# Walking through a minibinder interface on a putative bacterial endonuclease

A tyrosine stands in a loop at the middle of this site, with a histidine and arginines to one side and a strand bearing leucine and isoleucine to the other. The target is a bacterial protein containing a putative restriction endonuclease domain, and the binder is a helical miniprotein of 91 residues. All structures and binding effects here are model predictions, and experiments could show something different.

Target sequence: MSKPYEELFGGEICLRPPPGPRHEEICKRLHDRVATSVGNGSVVQLLSPRTRIALSLDTEVAPDLTLVMAANQKPFLVVEIVSPEDHRWDTVTKKSLYEEIKIPRLWMVDPRYNNVEVYHAGQYGLTLKQILAVRDVLSDPLLPDFQYAMSELFKA

Starting binder: GMNFKTLKALIDRALKLVEEPRKKDEKGKEIYDLLEQLKRVVEDVEETGDEDDEEFGKRKAFKLLELIRQKLGASEEIEELAEEVEEELEQ

Predicted starting complex, target first:
């Protein structure tokens, strides 16, 4: 059974509700596929789901999926699977934090509409590049061995 | 408030306009796919009775419109339909 998890914002602990069954099913599918694609000895390392990462001295987030650069442990990709109860937290508040640290890649996975918003860091912040539907394939040039059909990610 | 009959009609007109370009090039295919997503979001917003779900759906719809307009360019016939969709969503 999944449990509540903690994030730190402005020095205050925020208790996040436990993820629901569909959220966790999608999370596991994505983690399994990414783990297969990044392999041992990769330049990136996949963290366990909701591992806390420090964004500043008083702010730590726990993304559903995090890839860090193996050499320096800096976040390269974060993925948030949008919770229906806290959708503004995921899509507005946390997005702003990721933008401040100039994270190279952010994926917002949306179980309600079965789509994925793909953001890339640019000169002026995170730029929305694509919204992938179930007939699309998720891929990224910076992850050359990763490709994932959205129909498999969102399968009932 | 929003008129869902008008919204769906505007989106269907836009889908019709992109039906042939969809078959010819990647740009047309991308716009068609974004419009189909927009239609599904509008249908879900129409069916929900929850204010938070409506807010979430409207934000998603605006993101889809932003991408559609980026790909369309300023002088295309569909741009006028996209503006009408945006105005109706803002009701």
């Amino acid at each position: 059974m999944s449990k509540p998890y903690e994030e730190l914002f402005g020095g205050e602990i925020c208790l996040r509700p436990p993820p629901g069954p569909r959220h966790e099913e999608i999370c596991k599918r994505l983690h399994d596929r990414v783990a297969t694609s990044v392999g041992n000895g990769s330049v990136v390392q996949l963290l366990s789901p909701r591992t806390r990462i420090a964004l500043s001295l008083d702010t730590e987030v726990a993304p559903d999926l995090t890839l860090v650069m193996a050499a320096n442990q800096k976040p390269f990709l974060v993925v948030e699977i949008v919770s229906p109860e806290d959708h503004r937290w995921d899509t507005v508040t946390k997005k702003s934090l990721y933008e401040e640290i100039k994270i190279p890649r952010l994926w917002m996975v949306d179980p309600r509409y079965n789509n994925v918003e793909v953001y890339h860091a640019g000169q002026y912040g995170l730029t929305l590049k694509q919204i992938l539907a179930v007939r699309d394939v998720l891929s990224d040039p910076l992850l050359p061995d990763f490709q994932y059909a959205m129909s498999e990610l969102f399968k009932a | 408030g929003m008129n869902f009959k008008t919204l769906k009609a505007l989106i269907d007109r836009a889908l019709k306009l992109v039906e042939e370009p969809r078959k010819k090039d990647e740009k047309g295919k991308e716009i068609y796919d974004l419009l189909e997503q927009l239609k599904r979001v509008v249908e879900d917003v129409e069916e929900t009775g929850d204010e938070d779900d409506e807010e979430f759906g409207k934000r998603k719809a605006f993101k889809l419109l932003e991408l559609i307009r980026q790909k369309l360019g300023a002088s295309e016939e569909i741009e006028e339909l996209a503006e009408e969709v945006e105005e109706e969503l803002e009701q």

The tyrosine is the target's Tyr113, and the binder meets it with helices 2 and 3. Each step makes one mutation in the current lead, the best design so far, and is judged against that lead.

## 1. R59P

Binder Arg59, in helix 3, hydrogen-bonds to the target's His87 and Thr91 and lies near the like-charged Arg88. Scored against the target, R59P shows a large predicted loss in affinity. No reliable bound arrangement emerges. Proline lacks the backbone NH that a helix needs, so it probably distorts helix 3.

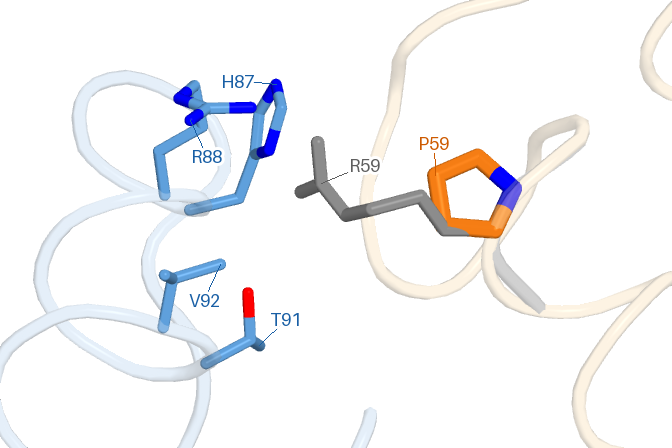
R59P, laid onto the earlier design's pose, by target His87, Arg88, Thr91 and Val92, with the old side chain gray, the new one orange and target residues blue. Here and below, any dashes link polar atoms that lie close in one sampled model; some don't hold up in repeat predictions, and the text doesn't count them.

## 2. F56M

Binder Phe56, also in helix 3, nestles among the target's Val82, His87, Asp110, Arg112 and Tyr113. If F56M were made, binding would probably be severely compromised. The variant has no dependable placement on the target. Methionine is hydrophobic too, but a flexible chain likely cannot fill this space as a broad, rigid ring does.

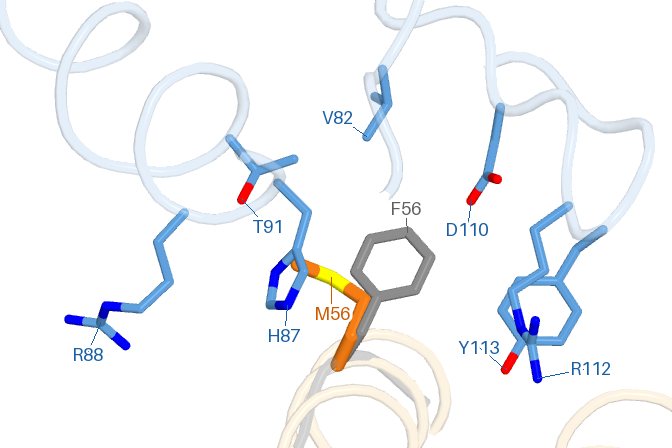
F56M, laid onto the earlier design's pose, amid target Val82, His87, Asp110, Arg112 and Tyr113.

## 3. D52M

Binder Asp52, early in helix 3, hydrogen-bonds through its backbone to target His87. The D52M variant is predicted to lose much of its affinity, and its position becomes uncertain. Methionine has the same backbone, so that contact does not explain the result. Aspartate often stabilizes the beginning of a helix, and may do so here.

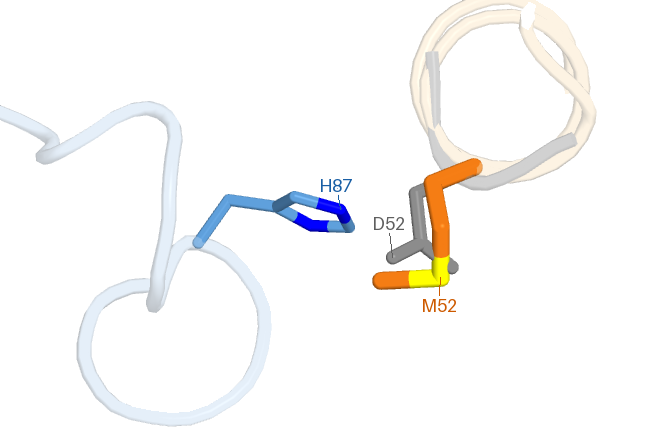
D52M, laid onto the earlier design's pose, beside target His87.

## 4. E55D

Binder Glu55, in helix 3, forms a salt bridge with target Arg88. For E55D the prediction is a large gain in affinity, and it becomes the current lead.

Asp55 keeps the bridge. Binder Asp52 gains packing and a hydrogen bond with target His87, and binder Arg59 now rests against Arg88, although binder Asp33 stops packing on target Arg135. The shorter acid may draw this end of the helix closer while preserving the charge pair.

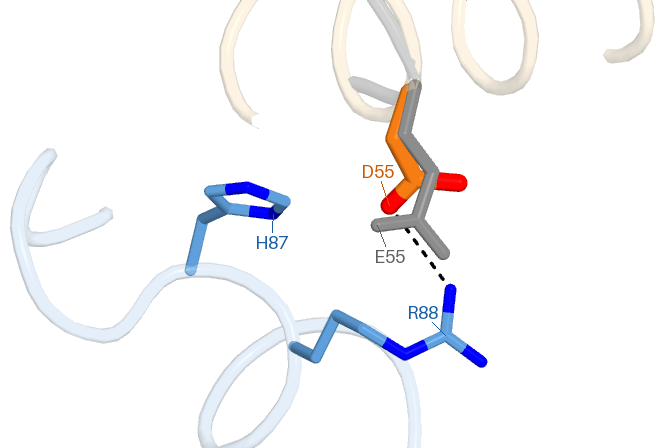
E55D with target His87 and Arg88.

## 5. L67M

Binder Leu67, farther along helix 3, lies across the target strand from Leu128 to Ile131. With L67M, binding would probably be weakened. Methionine touches the same residues, but binder Gln37 loses its hydrogen bond to the Ile131 backbone, and binder Arg59 its packing on Arg88. Leucine's branched shape may seat the helix better.

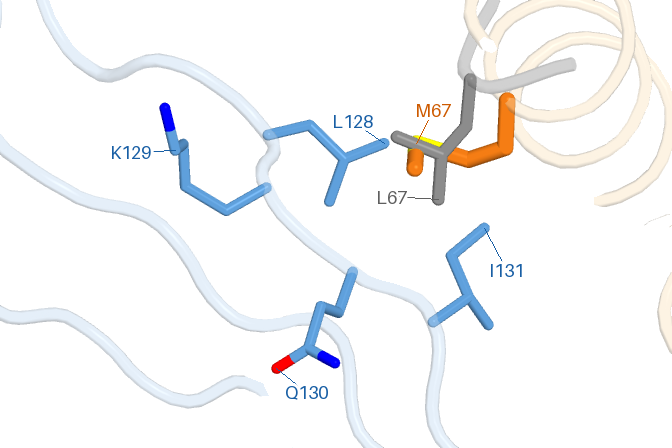
L67M over target Leu128, Lys129, Gln130 and Ile131.

## 6. R40E

Binder Arg40, in helix 2, leans on target Tyr113 and hydrogen-bonds to its backbone. The R40E variant is expected to lose a great deal of affinity.

The binder docks differently. Glu40 pairs with target Arg112 and both packs against and hydrogen-bonds to Tyr113, but it also approaches the like-charged Asp110. Reversing the charge may unsettle this lead's docking, and an attractive new salt bridge evidently does not compensate.

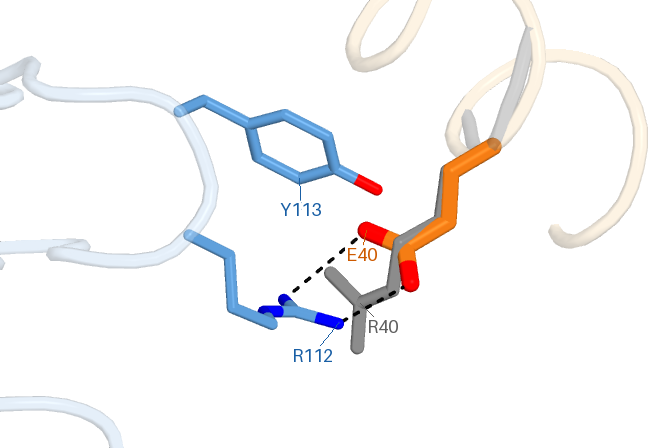
R40E near target Arg112 and Tyr113, with the old binder laid onto the new pose.

## 7. Q37I

Binder Gln37, in helix 2, hydrogen-bonds to target Asn115 and the Ile131 backbone, and packs against Ala133. Q37I brings a predicted gain in affinity and is carried forward alongside E55D.

Ile37 only grazes Tyr113, Asn115 and Ala133. However, binder Leu34 now packs on target Ile131 and binder Asp33 on Ala133, while some contacts around Val82, Arg88 and Arg112 lapse. The benefit may come from helix 2 settling against this hydrophobic patch. Glutamine's hydrogen bonds need not have been worth much, since polar groups give up water to form them.

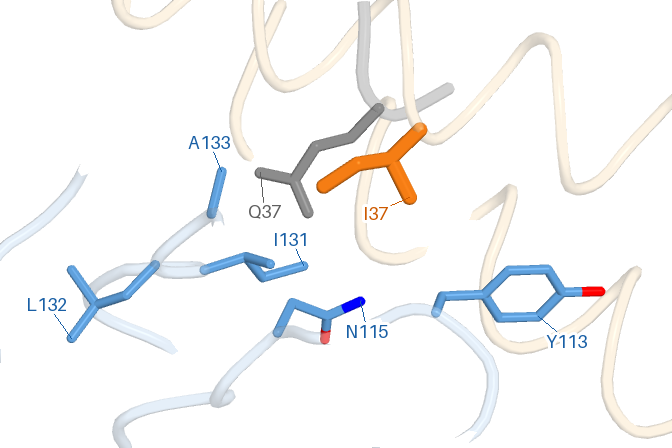
Q37I near target Tyr113, Asn115, Ile131, Leu132 and Ala133.

## 8. K63T

Binder Lys63, in helix 3, packs against target Glu117 and Leu128 and makes a salt bridge with Glu117. If K63T were made, binding would probably be little changed, so the lead stays. Threonine only brushes the target. Either the bridge contributes little, or new contacts from binder Glu26 and Asp33 to target Arg135 offset its loss.

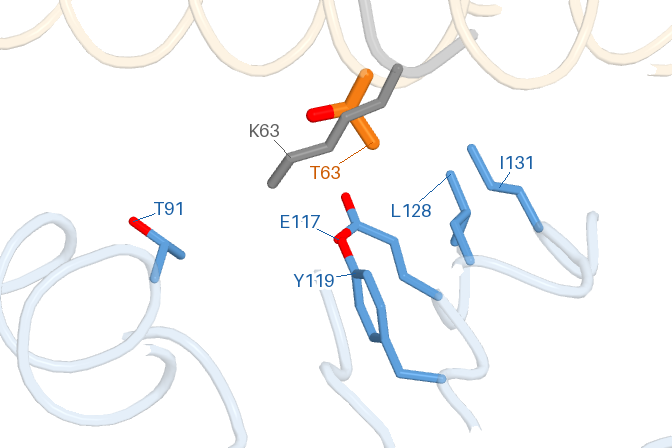
K63T near target Thr91, Glu117, Tyr119, Leu128 and Ile131.

## 9. E66K

Binder Glu66, in helix 3, just reaches target Leu128. The E66K variant is predicted to keep roughly the affinity of the current lead and is not retained. Lysine makes no lasting contact with the target. This position probably faces mostly solvent, where either charge is comfortable.

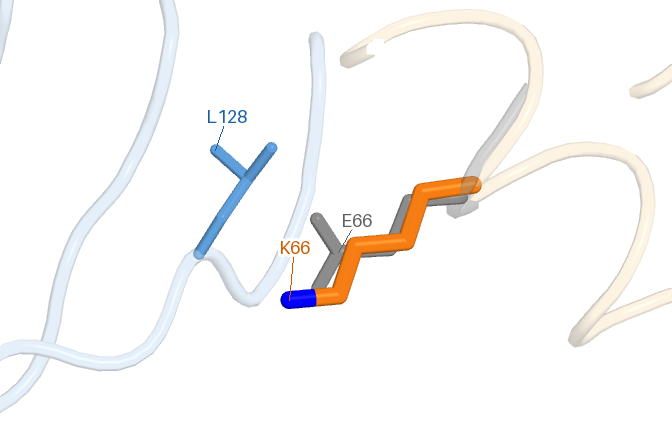
E66K beside target Leu128.

## 10. V41F

Binder Val41, in helix 2, sits against target Tyr113. Scored against the target, V41F gives a large computed loss in affinity. The prediction settles on no convincing complex. A ring next to tyrosine can look inviting, but a space that suits valine is probably too tight for phenylalanine.

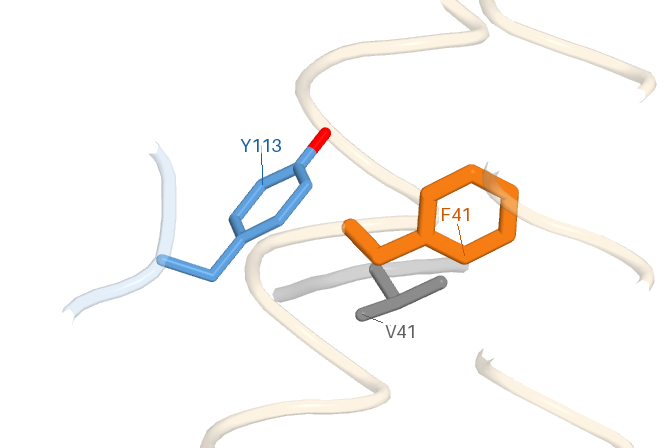
V41F beside target Tyr113.

## 11. L64K

Binder Leu64, in helix 3, packs against target Ile131. With L64K, binding would probably be badly impaired, and the binder can no longer be placed with confidence. The likely cost is burying a charge in a hydrophobic contact, which may also disturb the packing of the binder's own helices.

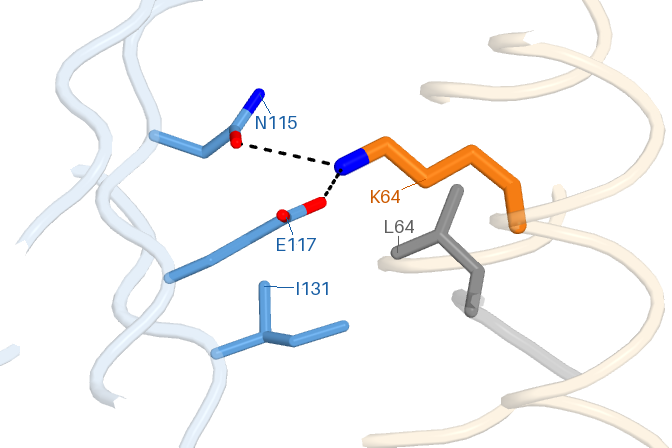
L64K near target Asn115, Glu117 and Ile131.

## 12. K60E

Binder Lys60, in helix 3, forms salt bridges with target Asp110 and Glu117, hydrogen-bonds to Asn115 and packs against Asp110 and Tyr113. The K60E variant is predicted to lose affinity heavily.

Glu60 keeps none of these interactions and sits near the like-charged Glu117. Binder Asp53 also loses its bridge to target Arg112. This acidic patch appears to need a positive partner, and glutamate turns attraction into repulsion.

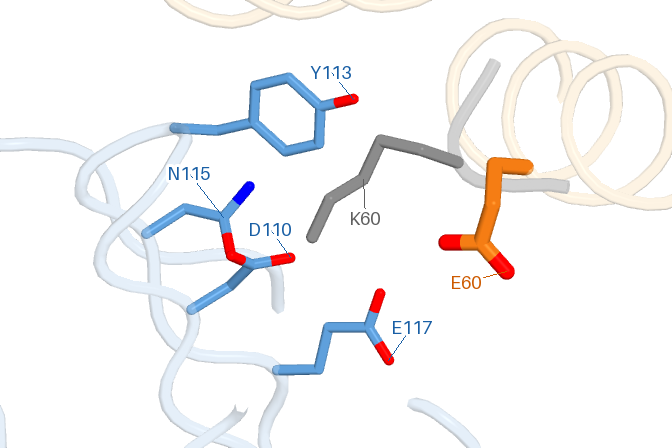
K60E among target Asp110, Tyr113, Asn115 and Glu117.

## 13. L64V

This step returns to binder Leu64 and its contact with target Ile131. L64V shows essentially no change in predicted affinity, and leucine stays. Valine scarcely reaches Ile131, while binder Asp44 regains a bridge to target Arg112 and binder Phe56 its contact with Val82. Read with L64K, this suggests that nonpolar character matters more here than exact size.

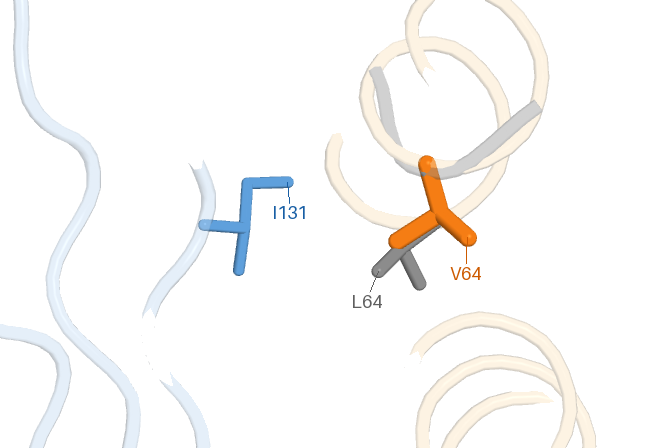
L64V beside target Ile131.

## 14. R59E

Binder Arg59 still hydrogen-bonds to target His87 and Thr91, close to the positive Arg88. If R59E were made, binding would probably be much the same, so the lead is unchanged. Glutamate keeps hydrogen bonds to both partners and packs on His87. With either charge tolerated, the earlier proline result more likely reflects damage to the helix than a need for arginine.

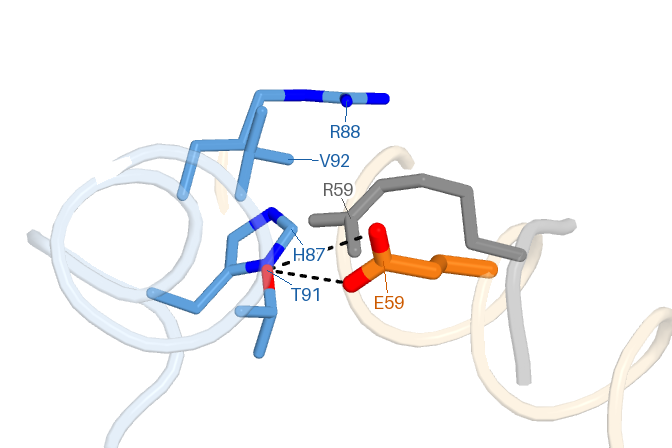
R59E near target His87, Arg88, Thr91 and Val92.

## 15. E30K

Binder Glu30, in helix 2, has no persistent contact with the target. The E30K variant is predicted to gain substantial affinity and becomes the current lead.

Lys30 forms a salt bridge with target Asp136 and hydrogen-bonds to the Ile131 backbone. Binder Lys71 gains a hydrogen bond to the backbone of target Leu128, and binder Glu26 no longer lies close to Asp136. Lysine likely supplies both the reach and the positive charge to anchor this edge.

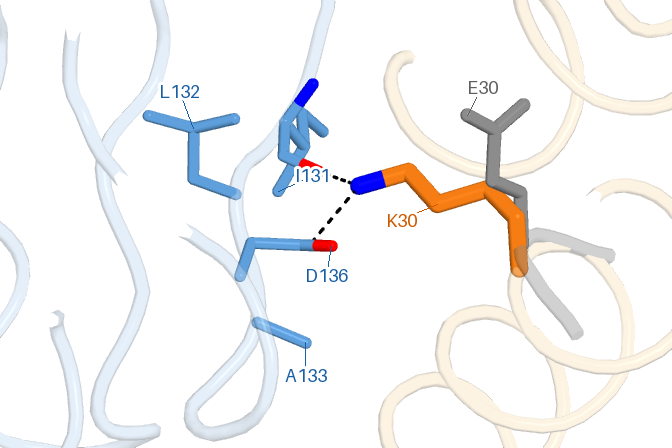
E30K near target Ile131, Leu132, Ala133 and Asp136.

## 16. R40E in a different background

In the lead that now includes Q37I and E30K, binder Arg40 packs on target Tyr113 and hydrogen-bonds to the Arg112 backbone. Here R40E gives about the same predicted affinity and is not kept.

Glu40 still rests on Tyr113, and binder Ile37 gains packing on target Ala133. The contrast with step 6 suggests that helix 2 is now anchored well enough to do without arginine. A mutation's effect depends on the design that receives it.

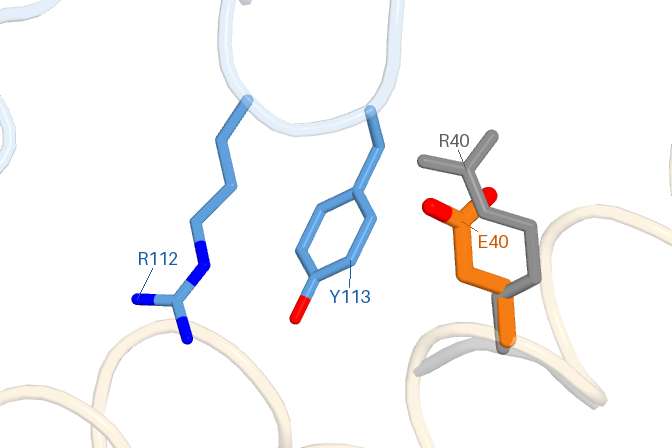
R40E beside target Arg112 and Tyr113.

## 17. K63W

Binder Lys63 still pairs with target Glu117 and lies against Leu128. With K63W, binding would probably be compromised. Tryptophan packs on Leu128 but gives up the Glu117 contacts. Since threonine also lacks the salt bridge and is tolerated, the ring's bulk is the likelier problem.

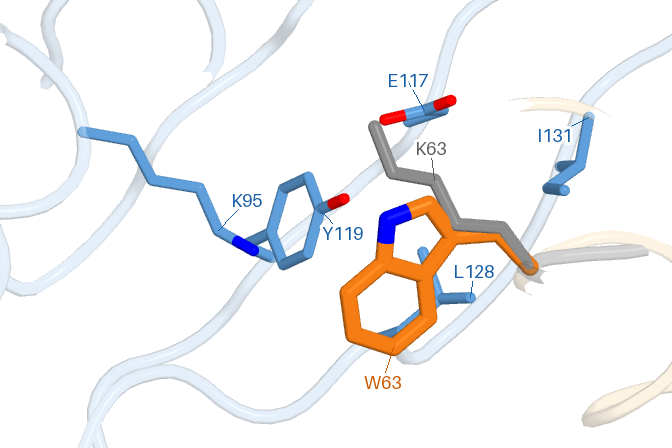
K63W near target Lys95, Glu117, Tyr119, Leu128 and Ile131.

## The resulting design

The best design is the lead from step 15, carrying E55D, Q37I and E30K. Its interface is modelled with confidence, and it is predicted to bind far better than the starting binder.

Final binder: GMNFKTLKALIDRALKLVEEPRKKDEKGKKIYDLLEILKRVVEDVEETGDEDDEDFGKRKAFKLLELIRQKLGASEEIEELAEEVEEELEQ

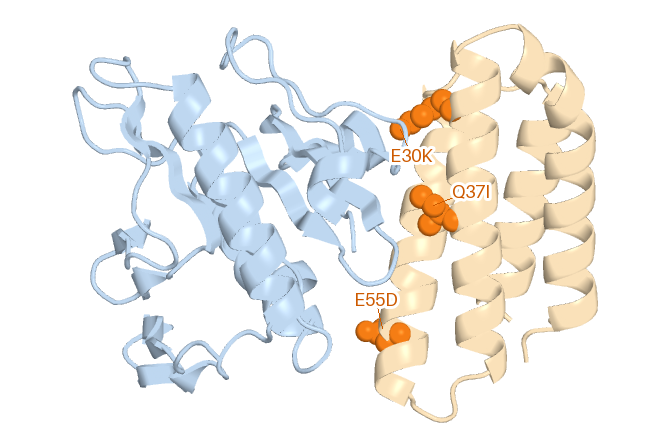
The whole final complex, with the target pale blue, the binder pale orange and side chains that differ from the start as orange spheres.

## What this target wants from a binder

The predictions favor a closely fitted center: an aromatic ring at binder position 56, a small hydrophobic side chain at 41 against target Tyr113, and a positive charge at 60 between target Asp110 and Glu117. On the His87 and Arg88 side, they favor aspartate at binder positions 52 and 55, with a helix-compatible hydrogen-bonding residue at 59.

Around target Ile131, they favor isoleucine at binder position 37, a nonpolar residue at 64, leucine at 67, and lysine at 30 to reach target Asp136. Binder position 66 accepts either charge, 63 can be shortened, and 40 tolerates an acid only in the later background.

The changes to avoid in the binder are proline within helix 3, methionine at 52, 56 or 67, bulky rings at 41 or 63, lysine at 64, and an acid at 60.